Researcher: This site on a DUF4248 domain-containing protein from Prevotella mixes arginines and lysines with a tryptophan and prolines. How does a binder cover those nonpolar rings while accommodating so much charge? The starting point is a 68-residue minibinder.

Target: MSTCQLKKKNINNELNQGLHPGPYGKSELALLYFPNSTPWVANSHLRRWINRIPELRRRLLDTHYQPTQKFFTAPQVKLIVEYLGEP

Starting binder: NLPEELFRALSPEDQELYRRKDAEFDATYEEMERTGLAEDEEARQRADGQAALFEQEMIERAEARLAQ

Modelled complex:
Amino acid sequence: MSTCQLKKKNINNELNQGLHPGPYGKSELALLYFPNSTPWVANSHLRRWINRIPELRRRLLDTHYQPTQKFFTAPQVKLIVEYLGEP
Amino acid sequence: NLPEELFRALSPEDQELYRRKDAEFDATYEEMERTGLAEDEEARQRADGQAALFEQEMIERAEARLAQ
């Protein structure tokens, strides 16, 4: 899994692919990070990654993030990518 | 899922609550899959929102205890 993901990133660099700034649906963004999961599992995984980074949680709250939101705003996506890297 | 440090900071009662609710959220979604409701985006979003809200409440409790 991890080795395959690294090889995919190299190929994407050659194809000049990039992450759009947003907004993204929550499961839309989560599935970019965890493409082999169901939307539920991907959402749960993304939450776990975010929950492990206290600074990211605090900065998301500063953007008025609500856990029940259906999407991440462009500023929120930028924060997530800053800490987790591009999917 | 709740990071281990935050989970350990919860009271024993909240640790049990977290384990029970976490299992209940997964079981609810599995039932939605069996009945086909998981194909309804609004139903999926409601289930996700409930889980996310509960986890934020637990994180806040854990952080408050760590700050004491």

Modeller: Every structure and binding outcome we discuss is a computational prediction, not a measurement. The binder's second helix meets target W40, while its third runs past target R47, R57, P67 and K70. Each candidate is made from the running best, initially this design.

Researcher: Binder E42, in helix 3, forms a salt bridge with target K70. What does E42Q do to binding strength?

Modeller: Predicted strength falls sharply, and no reliable pose emerges. Glutamine keeps the size but loses the charge, so the pairing with lysine probably matters.

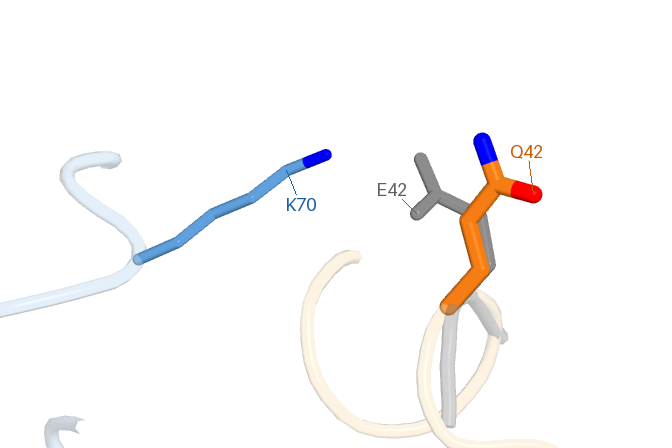
E42Q overlaid on the earlier pose near target K70, with the old side chain gray, the new one orange and target residues blue. These views use one predicted model apiece and draw its polar contacts as dashes; the description keeps to bonds found in a majority of the models.

Researcher: Binder E33, in helix 2, has no consistent contact. In helix 3, R44 grazes target P39, A47 grazes target W40, and I59 rests against target N51 and R57. Is a candidate with E33K, R44E, A47L and I59V worse than the running best?

Modeller: No, it is predicted to be better, and all four mutations carry forward. K33 makes no lasting contact, E44 brushes target P39, W40 and N43, and V59 keeps only target R57. Binder L47 and A51 now pack against target W40. Binder Y29 gains a hydrogen bond to target T38 and D48 a salt bridge to target K26, while E55 loses its hydrogen bond to target N51. Better burial of the tryptophan may help, but no mutation can be credited alone.

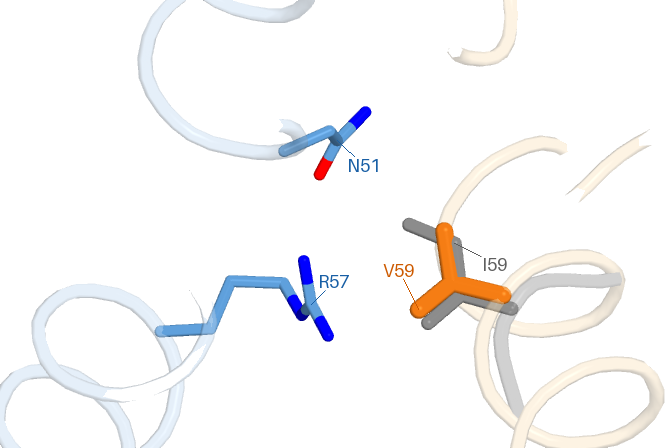
I59V beside target N51 and R57.

Researcher: Binder Y29, in helix 2, has that bond to target T38 and lies against W40. Would binding be better or worse after Y29A?

Modeller: Better, by prediction, so this becomes the running best. Alanine gives up the hydrogen bond but still meets W40. Perhaps a small side chain lets the helix settle more comfortably against the ring.

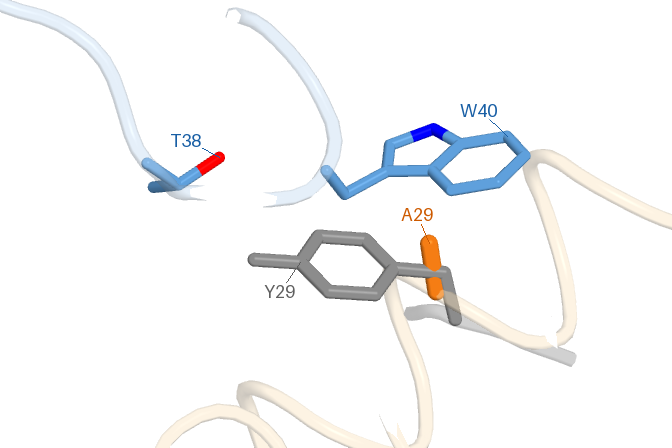
Y29A beside target T38 and W40.

Researcher: Binder A51 meets target W40 from helix 3. Does A51M make a stronger binder or a weaker one?

Modeller: A much weaker one is predicted, with no dependable placement. Methionine probably overfills a space suited to a methyl group.

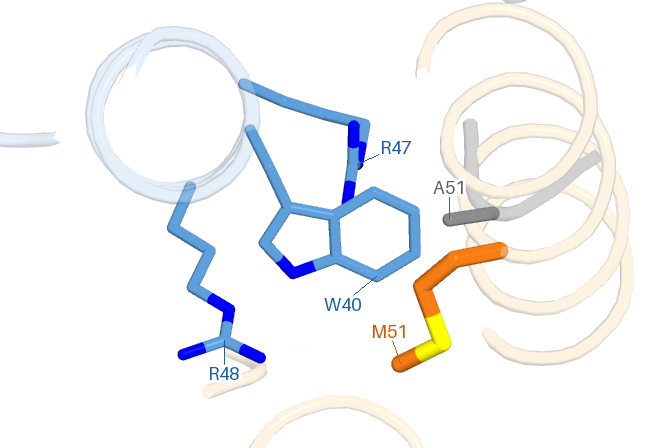
A51M among target W40, R47 and R48.

Researcher: Binder Q56, in helix 3, leans on target P67. Does Q56D weaken binding?

Modeller: Yes, greatly, in the prediction. Aspartate keeps P67 and gains a salt bridge to target R57, but the binder shifts. Its N1 loses a backbone hydrogen bond to target N51, and its L53 and E55 stop packing against target P67 and R47, respectively. The new pairing may pull it out of a better fit.

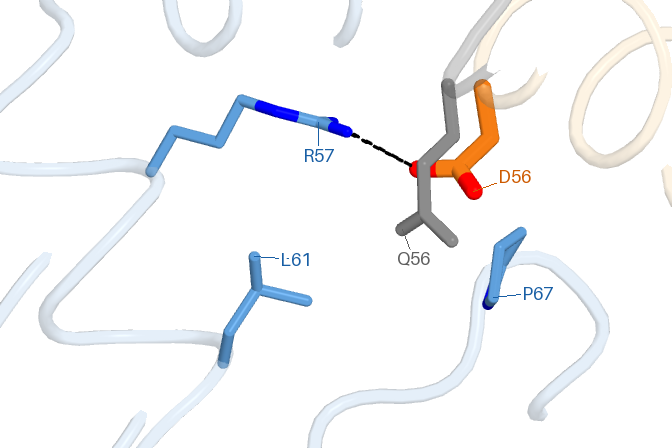
Q56D with target R57, L61 and P67.

Researcher: Binder L6, in helix 1, only brushes target N51. What is the impact of L6F?

Modeller: Computed binding strength drops steeply. Phenylalanine brushes N51 just as lightly, so the contacts don't explain the loss.

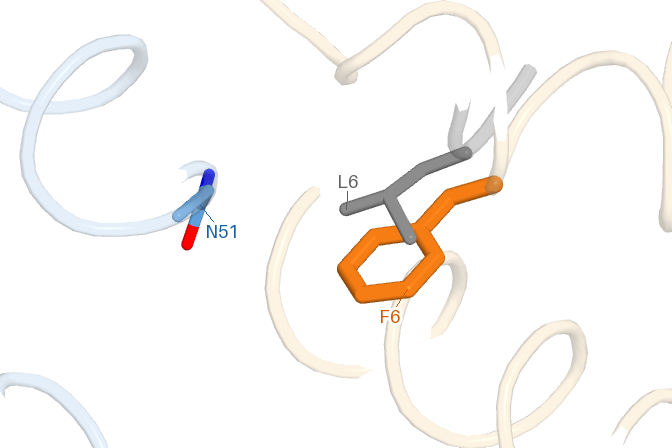
L6F near target N51.

Researcher: Binder D26, in helix 2, hydrogen-bonds to target W40. In helix 3, Q45 rests on target K70, and E63 currently lacks a steady partner. Binder E55 lies along target R47, forms a salt bridge with it and again hydrogen-bonds to target N51. Is combining D26S, Q45E, E55Q and E63D worse than the running best?

Modeller: Yes, it is predicted to be far worse, with no trustworthy pose. Removing the carboxylates at 26 and 55 could be responsible, but this candidate cannot separate the mutations.

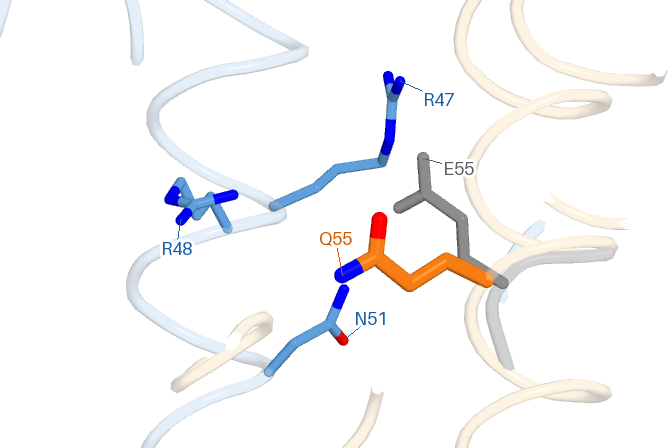
E55Q overlaid on the earlier pose, with target R47, R48 and N51.

Researcher: Binder A52, in helix 3, sits against target P67. Would A52G bind better or worse?

Modeller: Better, as modelled, and it joins the running best. Glycine only skims target R47 and P67. It usually costs helix stability, but removing the methyl may ease the helix's approach to the target.

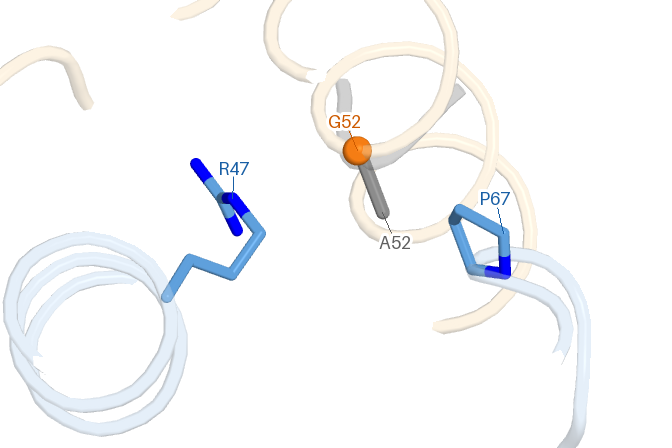
A52G beside target R47 and P67.

Researcher: Binder E5, in helix 1, has no regular target contact. Is the E5R candidate stronger or weaker than the running best?

Modeller: Much weaker, according to the prediction. Arginine finds no steady partner either, and the binder sits differently. Direct contacts don't explain it, though reversing a charge may hurt attraction to this basic site.

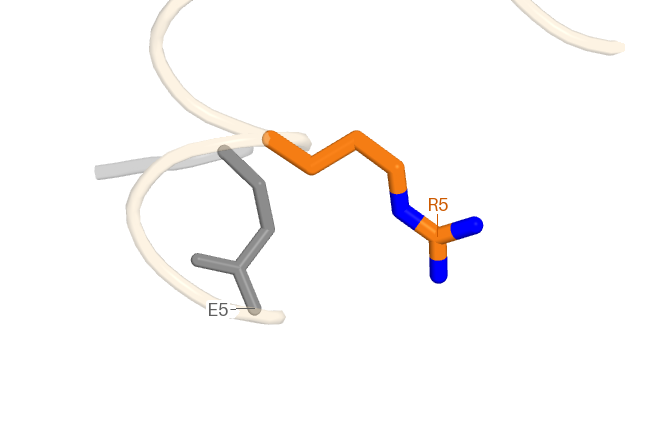
E5R with the old binder overlaid on the new pose and no target residue close enough to draw.

Researcher: Binder E55 engages target R47 and N51 from helix 3. Does E55D weaken binding?

Modeller: Yes, predicted binding suffers badly, and the pose becomes uncertain. Aspartate keeps the charge but is one methylene shorter, which suggests that reach matters here.

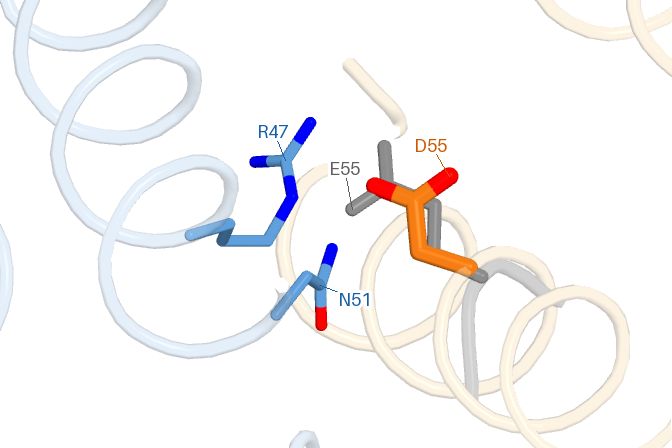
E55D overlaid on the earlier pose, with target R47 and N51.

Researcher: Binder G49, in helix 3, lightly touches target P67 and T68. How does G49S affect binding strength?

Modeller: It is expected to decrease greatly. Serine packs against T68, and binder Q45 gains a hydrogen bond to that residue's backbone. These gains don't account for the result; possibly even a small side chain props the helix away from its best fit.

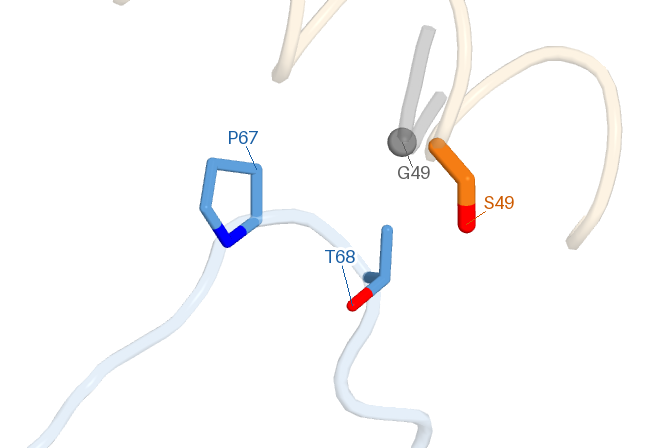
G49S beside target P67 and T68.

Researcher: Binder E5 has no steady partner, Q45 now only grazes target K70, E55 holds target R47 and N51, and E63 forms a salt bridge with target R57. Is a candidate with E5Q, Q45K, E55L and E63N worse at binding?

Modeller: Yes, far worse in the prediction, which cannot place it reliably. Removing three acids and adding a lysine plausibly suits this positive surface poorly, though the individual effects are unresolved.

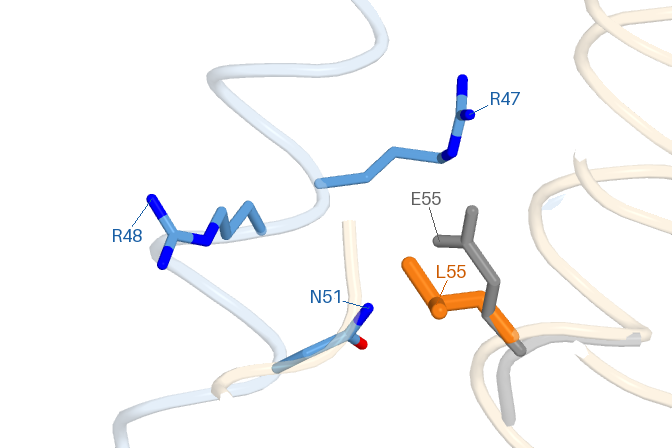
E55L overlaid on the earlier pose, with target R47, R48 and N51.

Researcher: Binder F25 and A29, in helix 2, lie against target W40. In helix 3, D48 pairs with target K26 and R47 and rests on N43, while E55 holds target R47 and N51. Would binding be better or worse after F25W, A29L, D48N and E55M?

Modeller: Much worse, apparently, and no convincing complex is predicted. Larger side chains may crowd the tryptophan, and the neutral replacements cannot form salt bridges. Either could contribute.

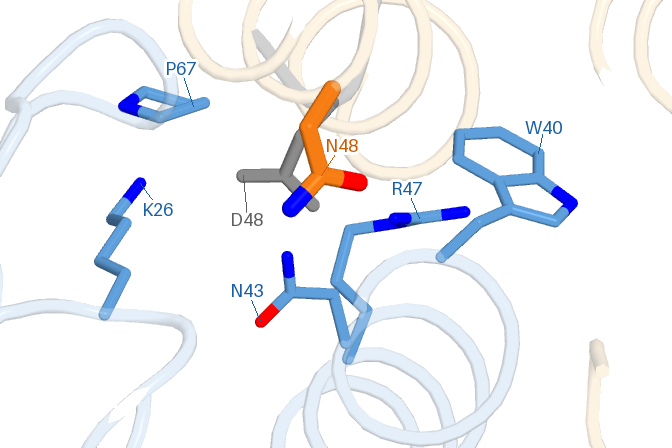
D48N overlaid on the earlier pose, with target K26, W40, N43, R47 and P67.

Researcher: Binder E63 pairs with target R57 near the end of helix 3. Which describes E63S alone, stronger or weaker?

Modeller: Far weaker, as computed, with the pose in doubt. Serine is short and neutral, so the acid appears important even though its salt bridge is not steady in every design.

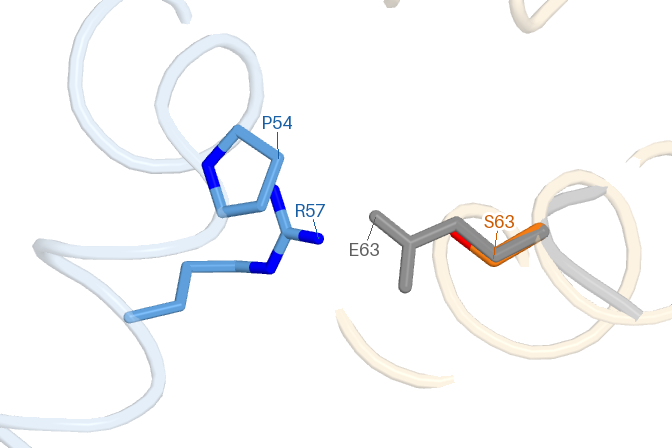
E63S overlaid on the earlier pose, with target P54 and R57.

Researcher: Binder D26 hydrogen-bonds to target W40, Q45 grazes target K70, G52 skims target R47 and P67, and E55 holds target R47 and N51. Does combining D26F, Q45R, G52T and E55N weaken binding?

Modeller: Yes, a large loss is predicted, without a settled pose. Lost acids, added positive charge and a branched side chain at position 52 are all possible causes.

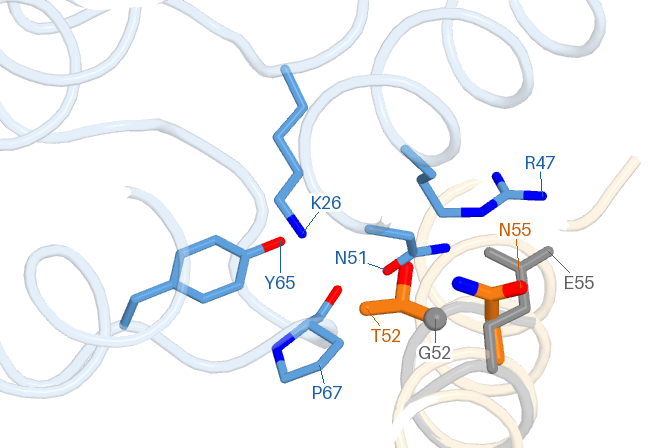
E55N and G52T overlaid on the earlier pose, with target K26, R47, N51, Y65 and P67.

Researcher: Binder E4, in helix 1, just reaches target R48. What effect does E4K have?

Modeller: Modelled binding strength decreases sharply, and the binder has no clear placement. Lysine probably turns attraction to the arginine into repulsion, which needs no close contact.

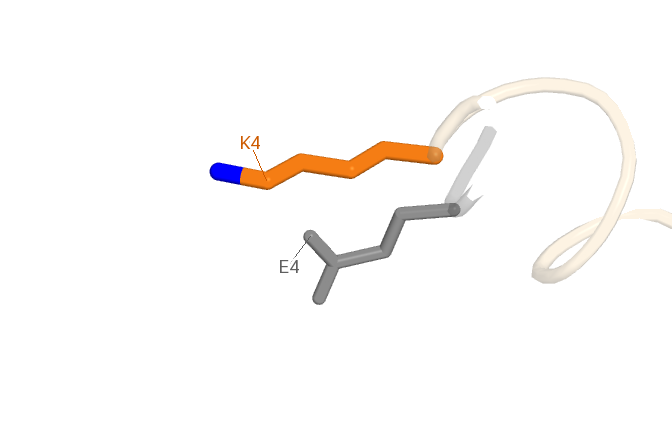
E4K overlaid on the earlier pose, with no target residue close enough to draw.

Researcher: Return to binder E55 and its partners, target R47 and N51. Is E55Q by itself worse than the running best?

Modeller: Yes, it is predicted to be much worse, with no reliable arrangement. Glutamine keeps the length and can hydrogen-bond, but is neutral. Together with E55D, this suggests the position needs both charge and reach.

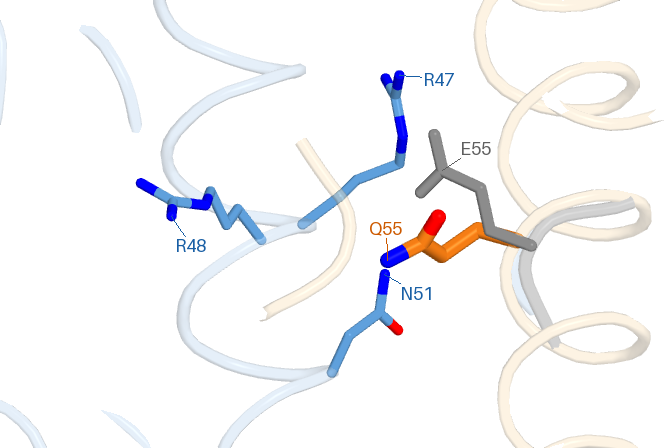
E55Q overlaid on the earlier pose beside target R47, R48 and N51.

Researcher: Binder E5 still has no consistent target contact. Would E5W bind better or worse?

Modeller: Far worse, the prediction says, and the pose is unresolved. Contacts again offer no explanation. Tryptophan and arginine both remove a negative charge and add bulk near the start of helix 1, which might affect long-range attraction or the helix itself.

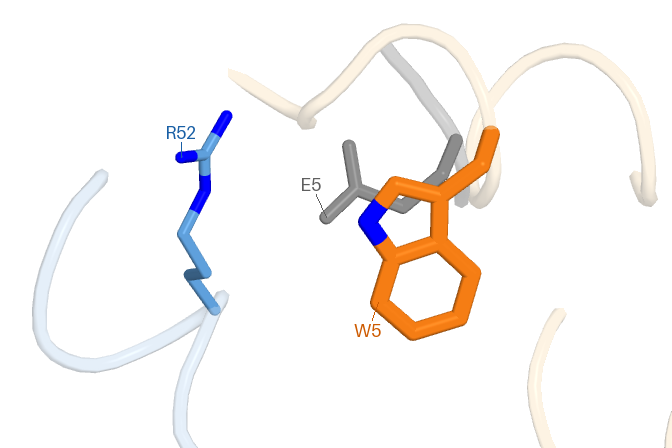
E5W overlaid on the earlier pose near target R52.

Researcher: Which design is best overall?

Modeller: The one carrying Y29A, E33K, R44E, A47L, A52G and I59V. It is predicted to bind far better than the start, with a confidently modelled interface.

Its sequence: NLPEELFRALSPEDQELYRRKDAEFDATAEEMKRTGLAEDEEAEQRLDGQAGLFEQEMVERAEARLAQ

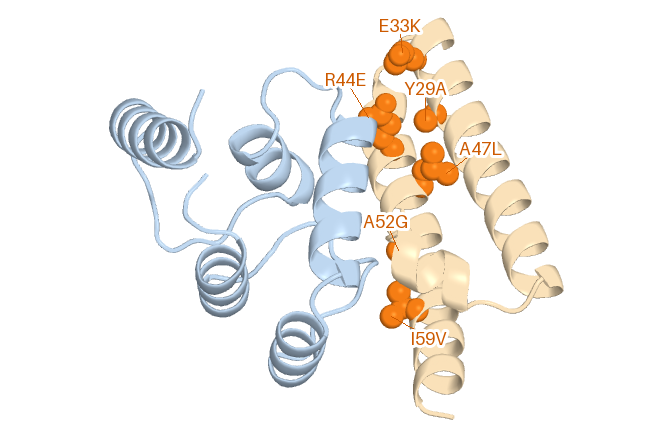
The whole final complex, with the target pale blue, the binder pale orange and side chains that differ from the start as orange spheres.

Researcher: What does this target want from a binder?

Modeller: The predictions favor acids along helix 3 that reach the target's basic residues: D48 for target K26 and R47, E55 for target R47 and neighbouring N51, and E63 for target R57. Single mutations support glutamate at binder positions 55 and 63, and at 42 in the starting design. D48 changes only alongside other residues, so its case rests mainly on contacts.

They also favor surrounding target W40 with binder F25, L47 and small alanines at 29 and 51, plus a hydrogen bond from D26. Glycines at binder positions 49 and 52 suit the target's P67 and T68 loop, which binder L53 covers. Binder V59 adds nonpolar packing against target N51 and R57. At the binder's tip, N1 makes backbone hydrogen bonds to target S44 and N51, and P3 rests against target N51 and R52.

The predictions argue against enlarging binder positions 29, 49, 51 or 52, shortening or neutralizing E55, putting phenylalanine at 6, or exchanging the acids at 4 and 5 for basic or bulky residues. An added contact, such as the salt bridge from aspartate at 56, does not guarantee better predicted binding.